# A helical minibinder against a Chloroflexales CheW-like domain

An arginine stands out on this CheW-like domain-containing protein from Chloroflexales, a long, charged side chain in a stretch rich in leucine, alanine and proline. The structures and effects described here were all computed, by predicting each complex and assessing its interface, and none was measured.

Target sequence: MPSDYRILGVTLGPTLFGVVQSQVETVGLVDPADPPADMHGRSLVCRELGPMLGTPPQPLPTRRHALIVALRRRSVALLIDRIDSLYLENQPEIQMLAPLLAQRLARPWFLGAVIYQDAPLLLLDLRRIATDVMIGAV

Starting minibinder, 66 residues: SITPKEFVKNSKKDIIEEFKRQGKPISDEKADEIVDSVEKKINDKMTKIEPEQAIVLLMFYVLQEM

The two are predicted to dock like this:
């Protein structure tokens, strides 16, 4: 396991997902109408993460919490409802996708799951999601 | 979206193949028991799921049965 596999909670409507902290370059507030520049001087590409994962659309505030994901040549802002630190043991056991079952995913946006509060917490693959946003696959 | 019952019922073959891949082949009757157990566990958390989420939950609960 990577040494930076601390898990953050990401709320999208009624649903909580987990993300591995090392996949997040930074967290911030973003105005999607006027996104800040990334490290390459380009405006961040912004996308609502909730609808990509099937949450219903909702009226949204002007400024959004965002997960900034740095790809090789640019950064993507994935807009979310809330982020929290989760109370988990250090280095929780991640149940990774088995290869046979992973072949069934049309969109490989999940790393696996961890146990949180006696239930599975689904872990997003933010790098894959951000990549698909950048290439227009979404 | 689909119900956990619909998804897990349609995944019985994949469950049997995963146990075989792990070197722990199971009977058809044991597979039915696992399907019922996994369906209940997913349904306790939600009554509707997106297909990709369902696959991850299936993997999670099936591996716990091993």
């Amino acid at each position: 396991m990577p040494s930076d596999y601390r898990i953050l909670g990401v709320t999208l409507g009624p649903t909580l997902f987990g993300v591995v902290q090392s996949q997040v370059e930074t967290v911030g507030l973003v105005d999607p109408a006027d996104p800040p520049a990334d490290m390459h001087g380009r405006s961040l590409v912004c996308r609502e993460l909730g609808p990509m994962l099937g949450t219903p659309p909702q009226p949204l505030p002007t400024r959004r919490h965002a997960l900034i994901v740095a790809l090789r040549r640019r950064s993507v802002a994935l807009l979310i409802d809330r982020i929290d630190s989760l109370y988990l043991e250090n280095q929780p056991e991640i149940q990774m996708l088995a290869p046979l079952l992973a072949q069934r995913l049309a969109r490989p946006w999940f790393l696996g799951a961890v146990i949180y509060q006696d239930a599975p917490l689904l872990l997003l693959d933010l790098r894959r999601i951000a990549t698909d946003v950048m290439i227009g696959a979404v | 979206s689909i119900t956990p019952k619909e998804f897990v019922k349609n995944s019985k073959k994949d469950i049997i193949e995963e146990f075989k891949r792990q070197g722990k082949p199971i009977s058809d009757e044991k597979a039915d028991e696992i399907v019922d157990s996994v369906e209940k566990k997913i349904n306790d958390k939600m009554t509707k799921i997106e297909p990709e989420q369902a696959i991850v939950l299936l993997m999670f609960y099936v591996l716990q049965e091993m």

The starting design could not be placed reliably on the target. Each mutant was made from, and compared with, the best design so far, called the parent.

## Helix 4 and the target's loops and strands

Met59Asn/Leu63Gln, in binder helix 4, was favored by the calculation and became the parent. A defined complex appeared, with Asn59 hydrogen-bonded to the backbone of target Met96 and Ala98 and resting against Leu97 and Leu101. Binder Gln63 only grazed the same segment. An amide can both donate and accept hydrogen bonds, which probably suits this exposed backbone, although the two mutations were not separated.

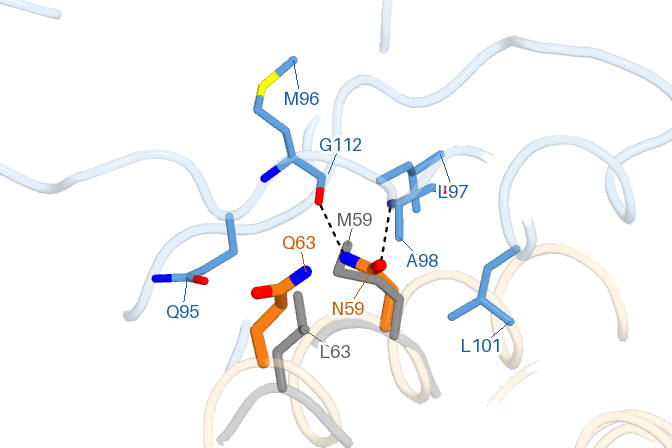
Met59Asn/Leu63Gln, with old side chains in gray, new ones in orange, and target residues including Met96, Ala98 and Leu101 in blue. The close-ups each come from a single predicted structure, whose polar contacts are dashed; the text follows the consensus of the predictions, so the two can differ.

Phe60Leu was predicted to be neutral and was not kept. The binder's ring had lain against target Gln95, Ala113, Ile115 and Pro120, and leucine reached all but Ile115. A smaller hydrophobic side chain apparently covered this largely nonpolar patch adequately.

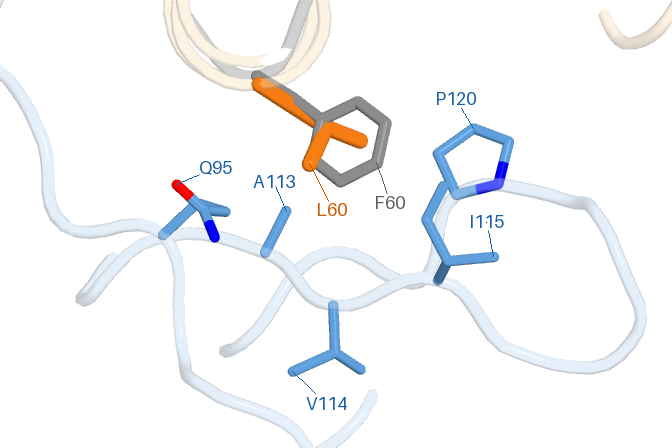
Phe60Leu beside target Gln95, Ala113, Ile115 and Pro120.

Ile55Val/Leu57Tyr made no appreciable difference to the calculation, so the parent stayed. Valine kept isoleucine's contacts with target Leu101 and Leu105, while tyrosine took over leucine's place against Pro120 and Leu122. Binder Glu52 and Gln63 gained hydrogen bonds to the target backbone, with no net benefit.

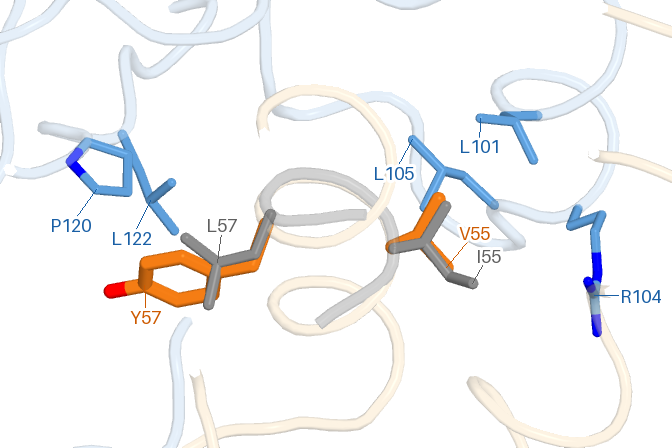
Ile55Val/Leu57Tyr with target Leu101, Leu105, Pro120 and Leu122.

## Helices 2 and 4 together

Glu17Lys/Glu18Arg/Ile55Pro was predicted to be highly deleterious, and no reliable complex remained. In the parent, helix 2 brought Glu17 just within reach of target Leu100 and Glu18 against Ala98, while binder Ile55 covered target Leu101 and Leu105. Proline, lacking a backbone NH, may have distorted helix 4, but the two charge reversals could also be responsible.

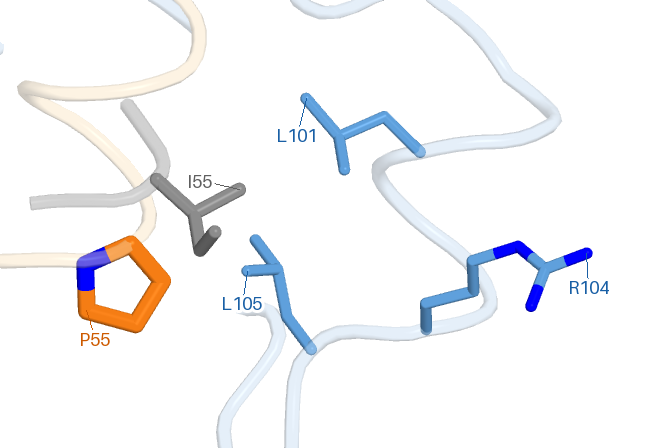
Ile55Pro near target Leu101, Arg104 and Leu105.

The calculation strongly disfavored Asp14Gln/Glu52Ile/Gln63Phe, which also had no dependable placement. Binder Asp14 had formed a salt bridge with target Arg104, and Glu52 had hydrogen-bonded to the backbone of target Ala106. Glutamine lacks the charge for the first interaction and isoleucine's side chain cannot hydrogen-bond, while phenylalanine added bulk where Gln63 had made light contact. Any of these could have contributed.

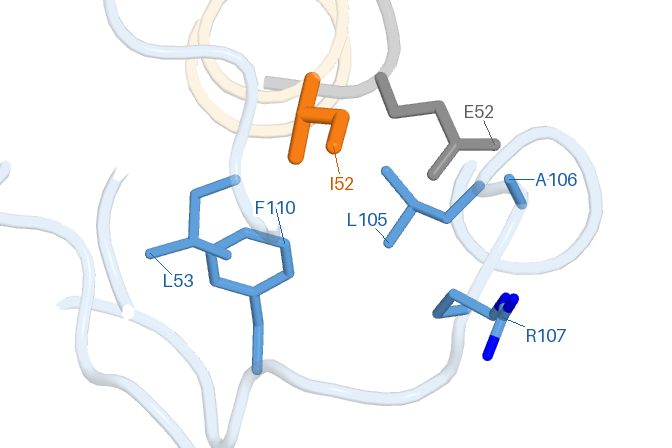
Glu52Ile beside target Leu105, Ala106 and Arg107.

Arg21Trp/Gln53Val came out neutral in the prediction and was set aside. Binder residue 21 moved from target Pro99 to Leu100. Binder Gln53 had lain against target Phe17, Phe110 and Leu122 and bonded to the backbone of target Leu53, whereas valine only skimmed this patch. New hydrogen bonds from binder Glu18 to the backbone of target Leu100 and Leu101 may have offset the losses.

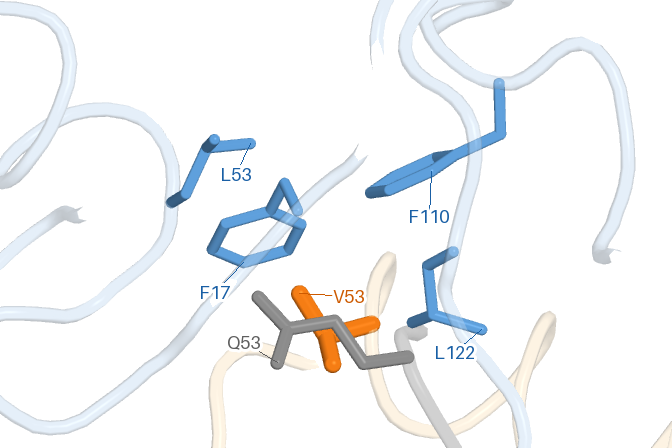
Gln53Val among target Phe17, Leu53, Phe110 and Leu122.

## The start of helix 4 and the nonpolar patches

Glu52Asn/Leu57Met was expected to be a stronger binder and was carried forward. Asn52 preserved the contact with target Leu105 and the backbone hydrogen bond to Ala106, and added Phe110. Met57 stayed on target Leu122 but gave up leucine's contact with Pro120. The shorter, uncharged asparagine may fit better beside nonpolar residues, though the gain belongs to the pair.

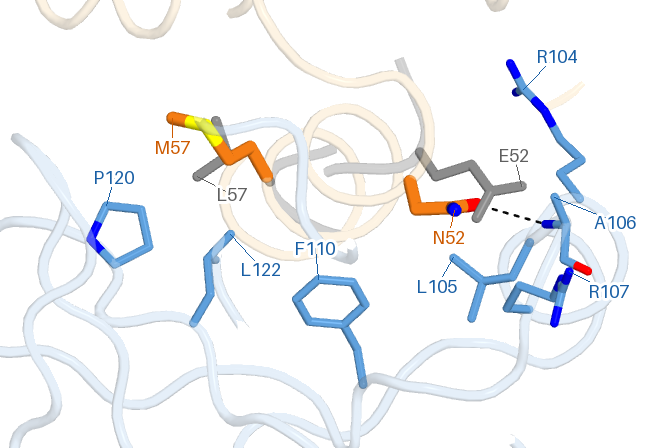
Glu52Asn/Leu57Met with target Leu105, Ala106, Phe110 and Leu122.

Glu50Leu/Leu58Phe was expected to be a much weaker binder. In the loop before helix 4, Glu50 had only brushed target Leu53 and Gly54, and leucine settled against both, along with target Phe17 and Thr55. Binder residue 58 lost its light contact with target Leu101 and Arg104. The binder shifted, breaking the hydrogen bond from its Ser11 to target Arg104, so the added packing may have come at the expense of the overall fit.

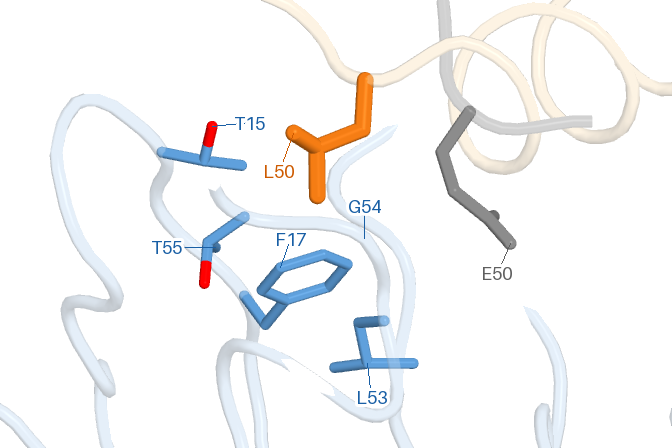
Glu50Leu near target Phe17, Leu53, Gly54 and Thr55, with the old binder superposed on the new pose.

Gln53Leu/Phe60Arg was heavily disfavored, leaving no trustworthy model of the complex. Leucine could not supply glutamine's side-chain hydrogen bond to target Leu53, and arginine brought a charge where the ring had met target Ile115, Ala119 and Pro120. Burying that charge would plausibly be costly, but this mutant did not isolate it.

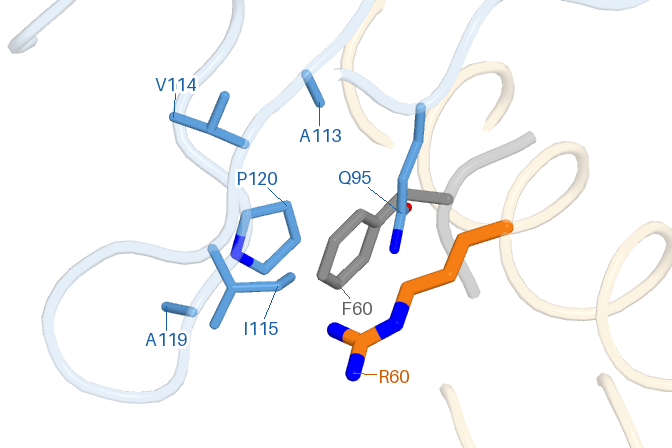
Phe60Arg facing target Gln95, Ile115, Ala119 and Pro120.

Phe7Leu/Arg21Met/Gln53Ile was predicted to be beneficial and became the parent. In helix 1, Leu7 made less contact with target Arg104 than phenylalanine had, while Met21 reached target Leu100 as well as Pro99. Ile53 retained the packing against target Phe17, Phe110 and Leu122 without the hydrogen bond. Binder Asp14 gained a bond to target Gln103 and Glu18 one to the Leu100 backbone, though Asn59 lost its bond to target Met96. These mixed changes singled out no one mutation.

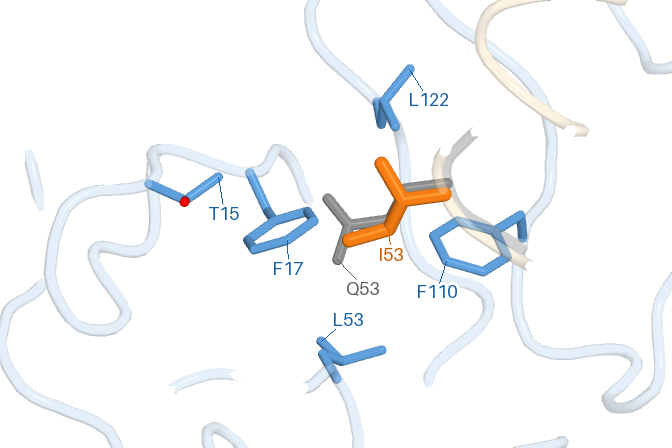
Gln53Ile among target Phe17, Leu53, Phe110 and Leu122.

## The middle of helix 4

Asn59Gln was predicted to be strongly deleterious. Asparagine had fitted against target Leu97, Ala98 and Leu101 and bonded to the Ala98 backbone, but glutamine kept only Leu101. Binder Ser11 and Asp14 lost hydrogen bonds too. Since the side chains differ by a single methylene, the site seems to need the amide at just the distance asparagine provides.

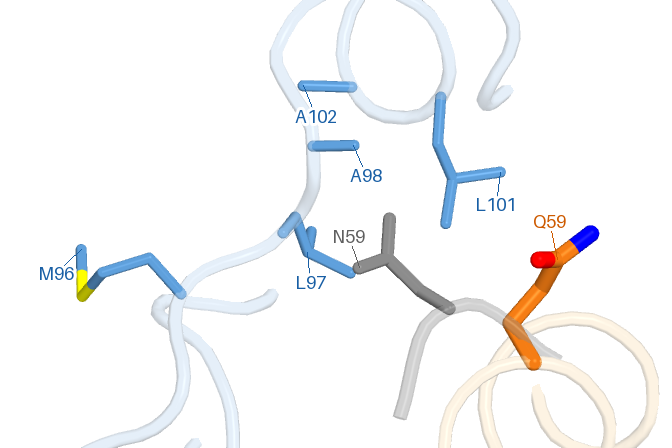
Asn59Gln beside target Leu97, Ala98 and Leu101.

With Phe60Lys, a far weaker binder was expected, and the complex was no longer well defined. The ring had covered target Gln95, Ala113, Ile115 and Pro120. Leucine had been tolerated here, so the likely problem was a charge on a nonpolar surface more than the loss of aromaticity.

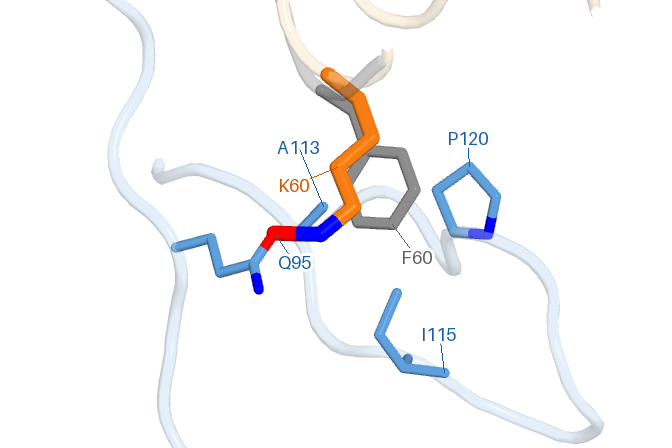
Phe60Lys facing target Gln95, Ala113, Ile115 and Pro120.

## The rim of the interface

Met21Arg, restoring the starting residue in helix 2, was favored by the calculation and kept. Both side chains lay against target Pro99 and Leu100, and binder Glu18 lost its bond to the target's Leu101 backbone, so the contacts did not explain the gain. Arginine may simply suit an edge, packing with its aliphatic stem while its charge stays in water.

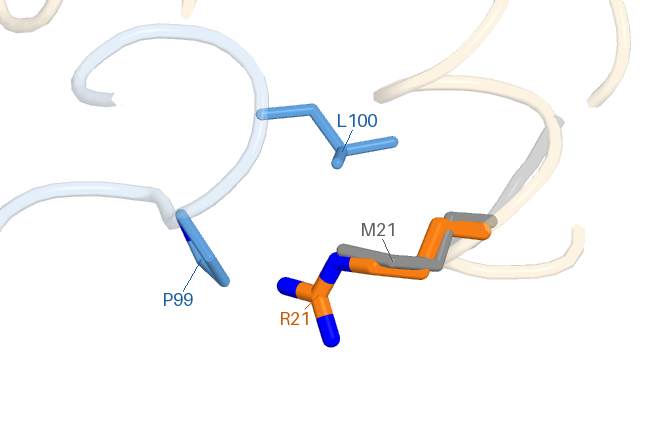
Met21Arg alongside target Pro99 and Leu100.

Glu17Gly/Gln64Leu was strongly disfavored. Binder Glu17 had made only glancing contact with target Leu100, as had Gln64 with target Gln95 and Ile115, and neither replacement touched the target consistently. Binder Asp14 also lost its bond to target Gln103. Glycine may have loosened helix 2, since the direct contacts seem too slight to account for so large an effect.

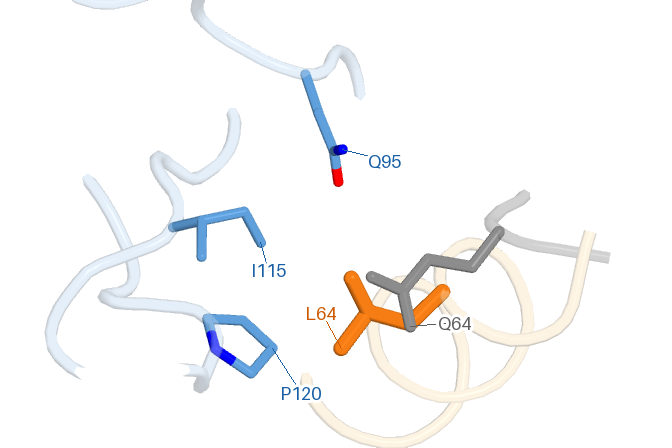
Gln64Leu near target Gln95, Ile115 and Pro120.

## Polar side chains along the binding face

Asp14Ser/Asn59Phe/Phe60Glu was predicted to be severely deleterious and yielded no credible binding mode. Serine removed the charge that paired with target Arg104, phenylalanine replaced the amide bonded to target Ala98, and glutamate put a carboxylate where the ring had met target Ile115 and Pro120. Each was a plausible liability, and their shares could not be told apart.

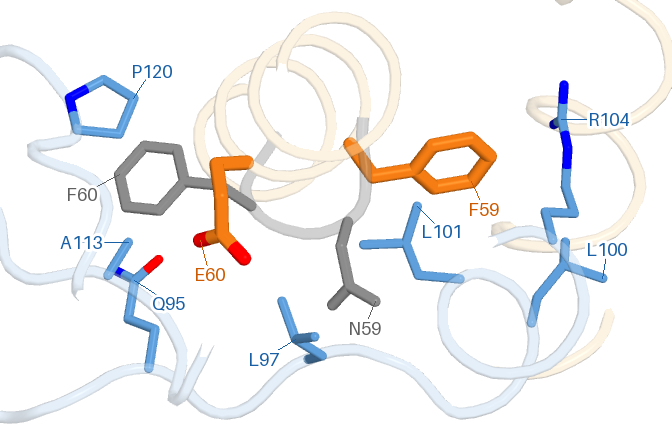
Asn59Phe/Phe60Glu with target Gln95, Leu97, Leu101, Ala113 and Pro120.

Ile53Gln, another return to a starting residue, was expected to be a stronger binder and became the parent. Glutamine matched isoleucine's contacts with target Phe17, Phe110 and Leu122 and recovered the hydrogen bond to the backbone of target Leu53, which probably explains its advantage. The backbone of binder Phe60 also gained a bond to target Gln95. With both reversions, only Phe7Leu remained of the earlier triple mutant, implying that it helped, although its contacts did not show why.

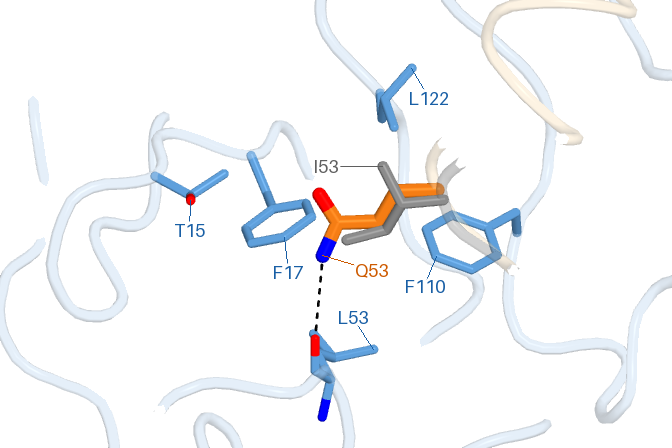
Ile53Gln among target Phe17, Leu53, Phe110 and Leu122.

Asn10Asp/Asn59Ile/Gln63Met was expected to be a much weaker binder and was dropped. Binder loop residue 10 remained at the fringe of target Arg104. Ile59 and Met63 preserved their predecessors' packing, and Ile59 even added target Ala102, but the hydrogen bonds to the backbone of target Ala98 and Met96 were gone. Nonpolar contact apparently could not replace them.

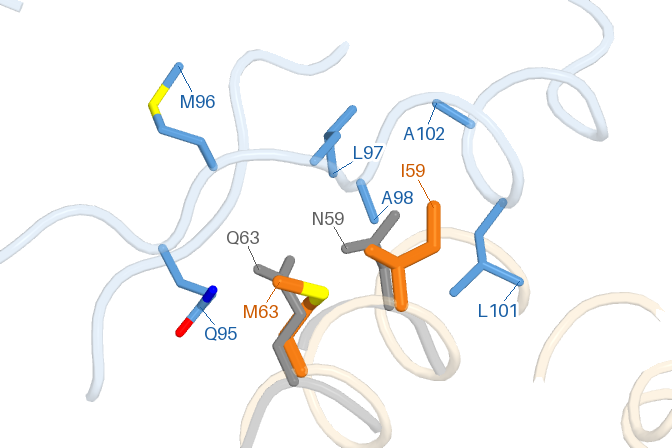
Asn59Ile/Gln63Met along target Gln95, Met96, Ala98, Leu101 and Ala102.

## The interface as a whole

The best design was the Ile53Gln mutant, which differed from the start by Phe7Leu/Glu52Asn/Leu57Met/Met59Asn/Leu63Gln. It was predicted to be a far stronger binder than the starting design, with a confidently modelled interface.

Final sequence: SITPKELVKNSKKDIIEEFKRQGKPISDEKADEIVDSVEKKINDKMTKIEPNQAIVMLNFYVQQEM

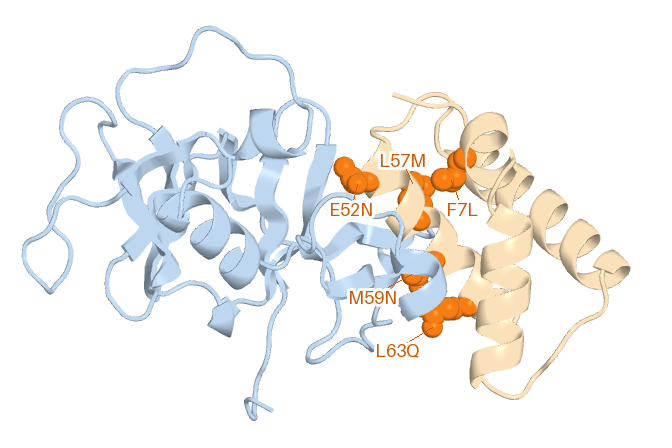
The final complex, with the target in pale blue, the binder in pale orange and side chains that differ from the start as orange spheres.

The predictions favor a binder helix that offers amides to the target's exposed backbone: Asn52 to target Ala106, Gln53 to Leu53, Asn59 to Ala98 and Gln63 to Met96. Single mutations support two of these directly, with asparagine much preferred to glutamine at 59 and glutamine preferred to isoleucine at 53.

Between the amides, the calculation favors hydrophobic side chains: binder Ile55 against target Leu105, Val56 and Met57 around target Leu122, and phenylalanine or leucine at 60 over target Ala113 and Pro120. Helix 2 completes the modelled site, with Asp14 paired to target Arg104, Glu18 bonded to the backbone of target Leu100, and Arg21 against target Pro99.

The clearest things to avoid are a charge at binder position 60 and a longer or nonpolar side chain at 59. Proline or glycine within the contacting helices and loss of the Asp14 charge also look unfavorable, although these were seen only alongside other mutations.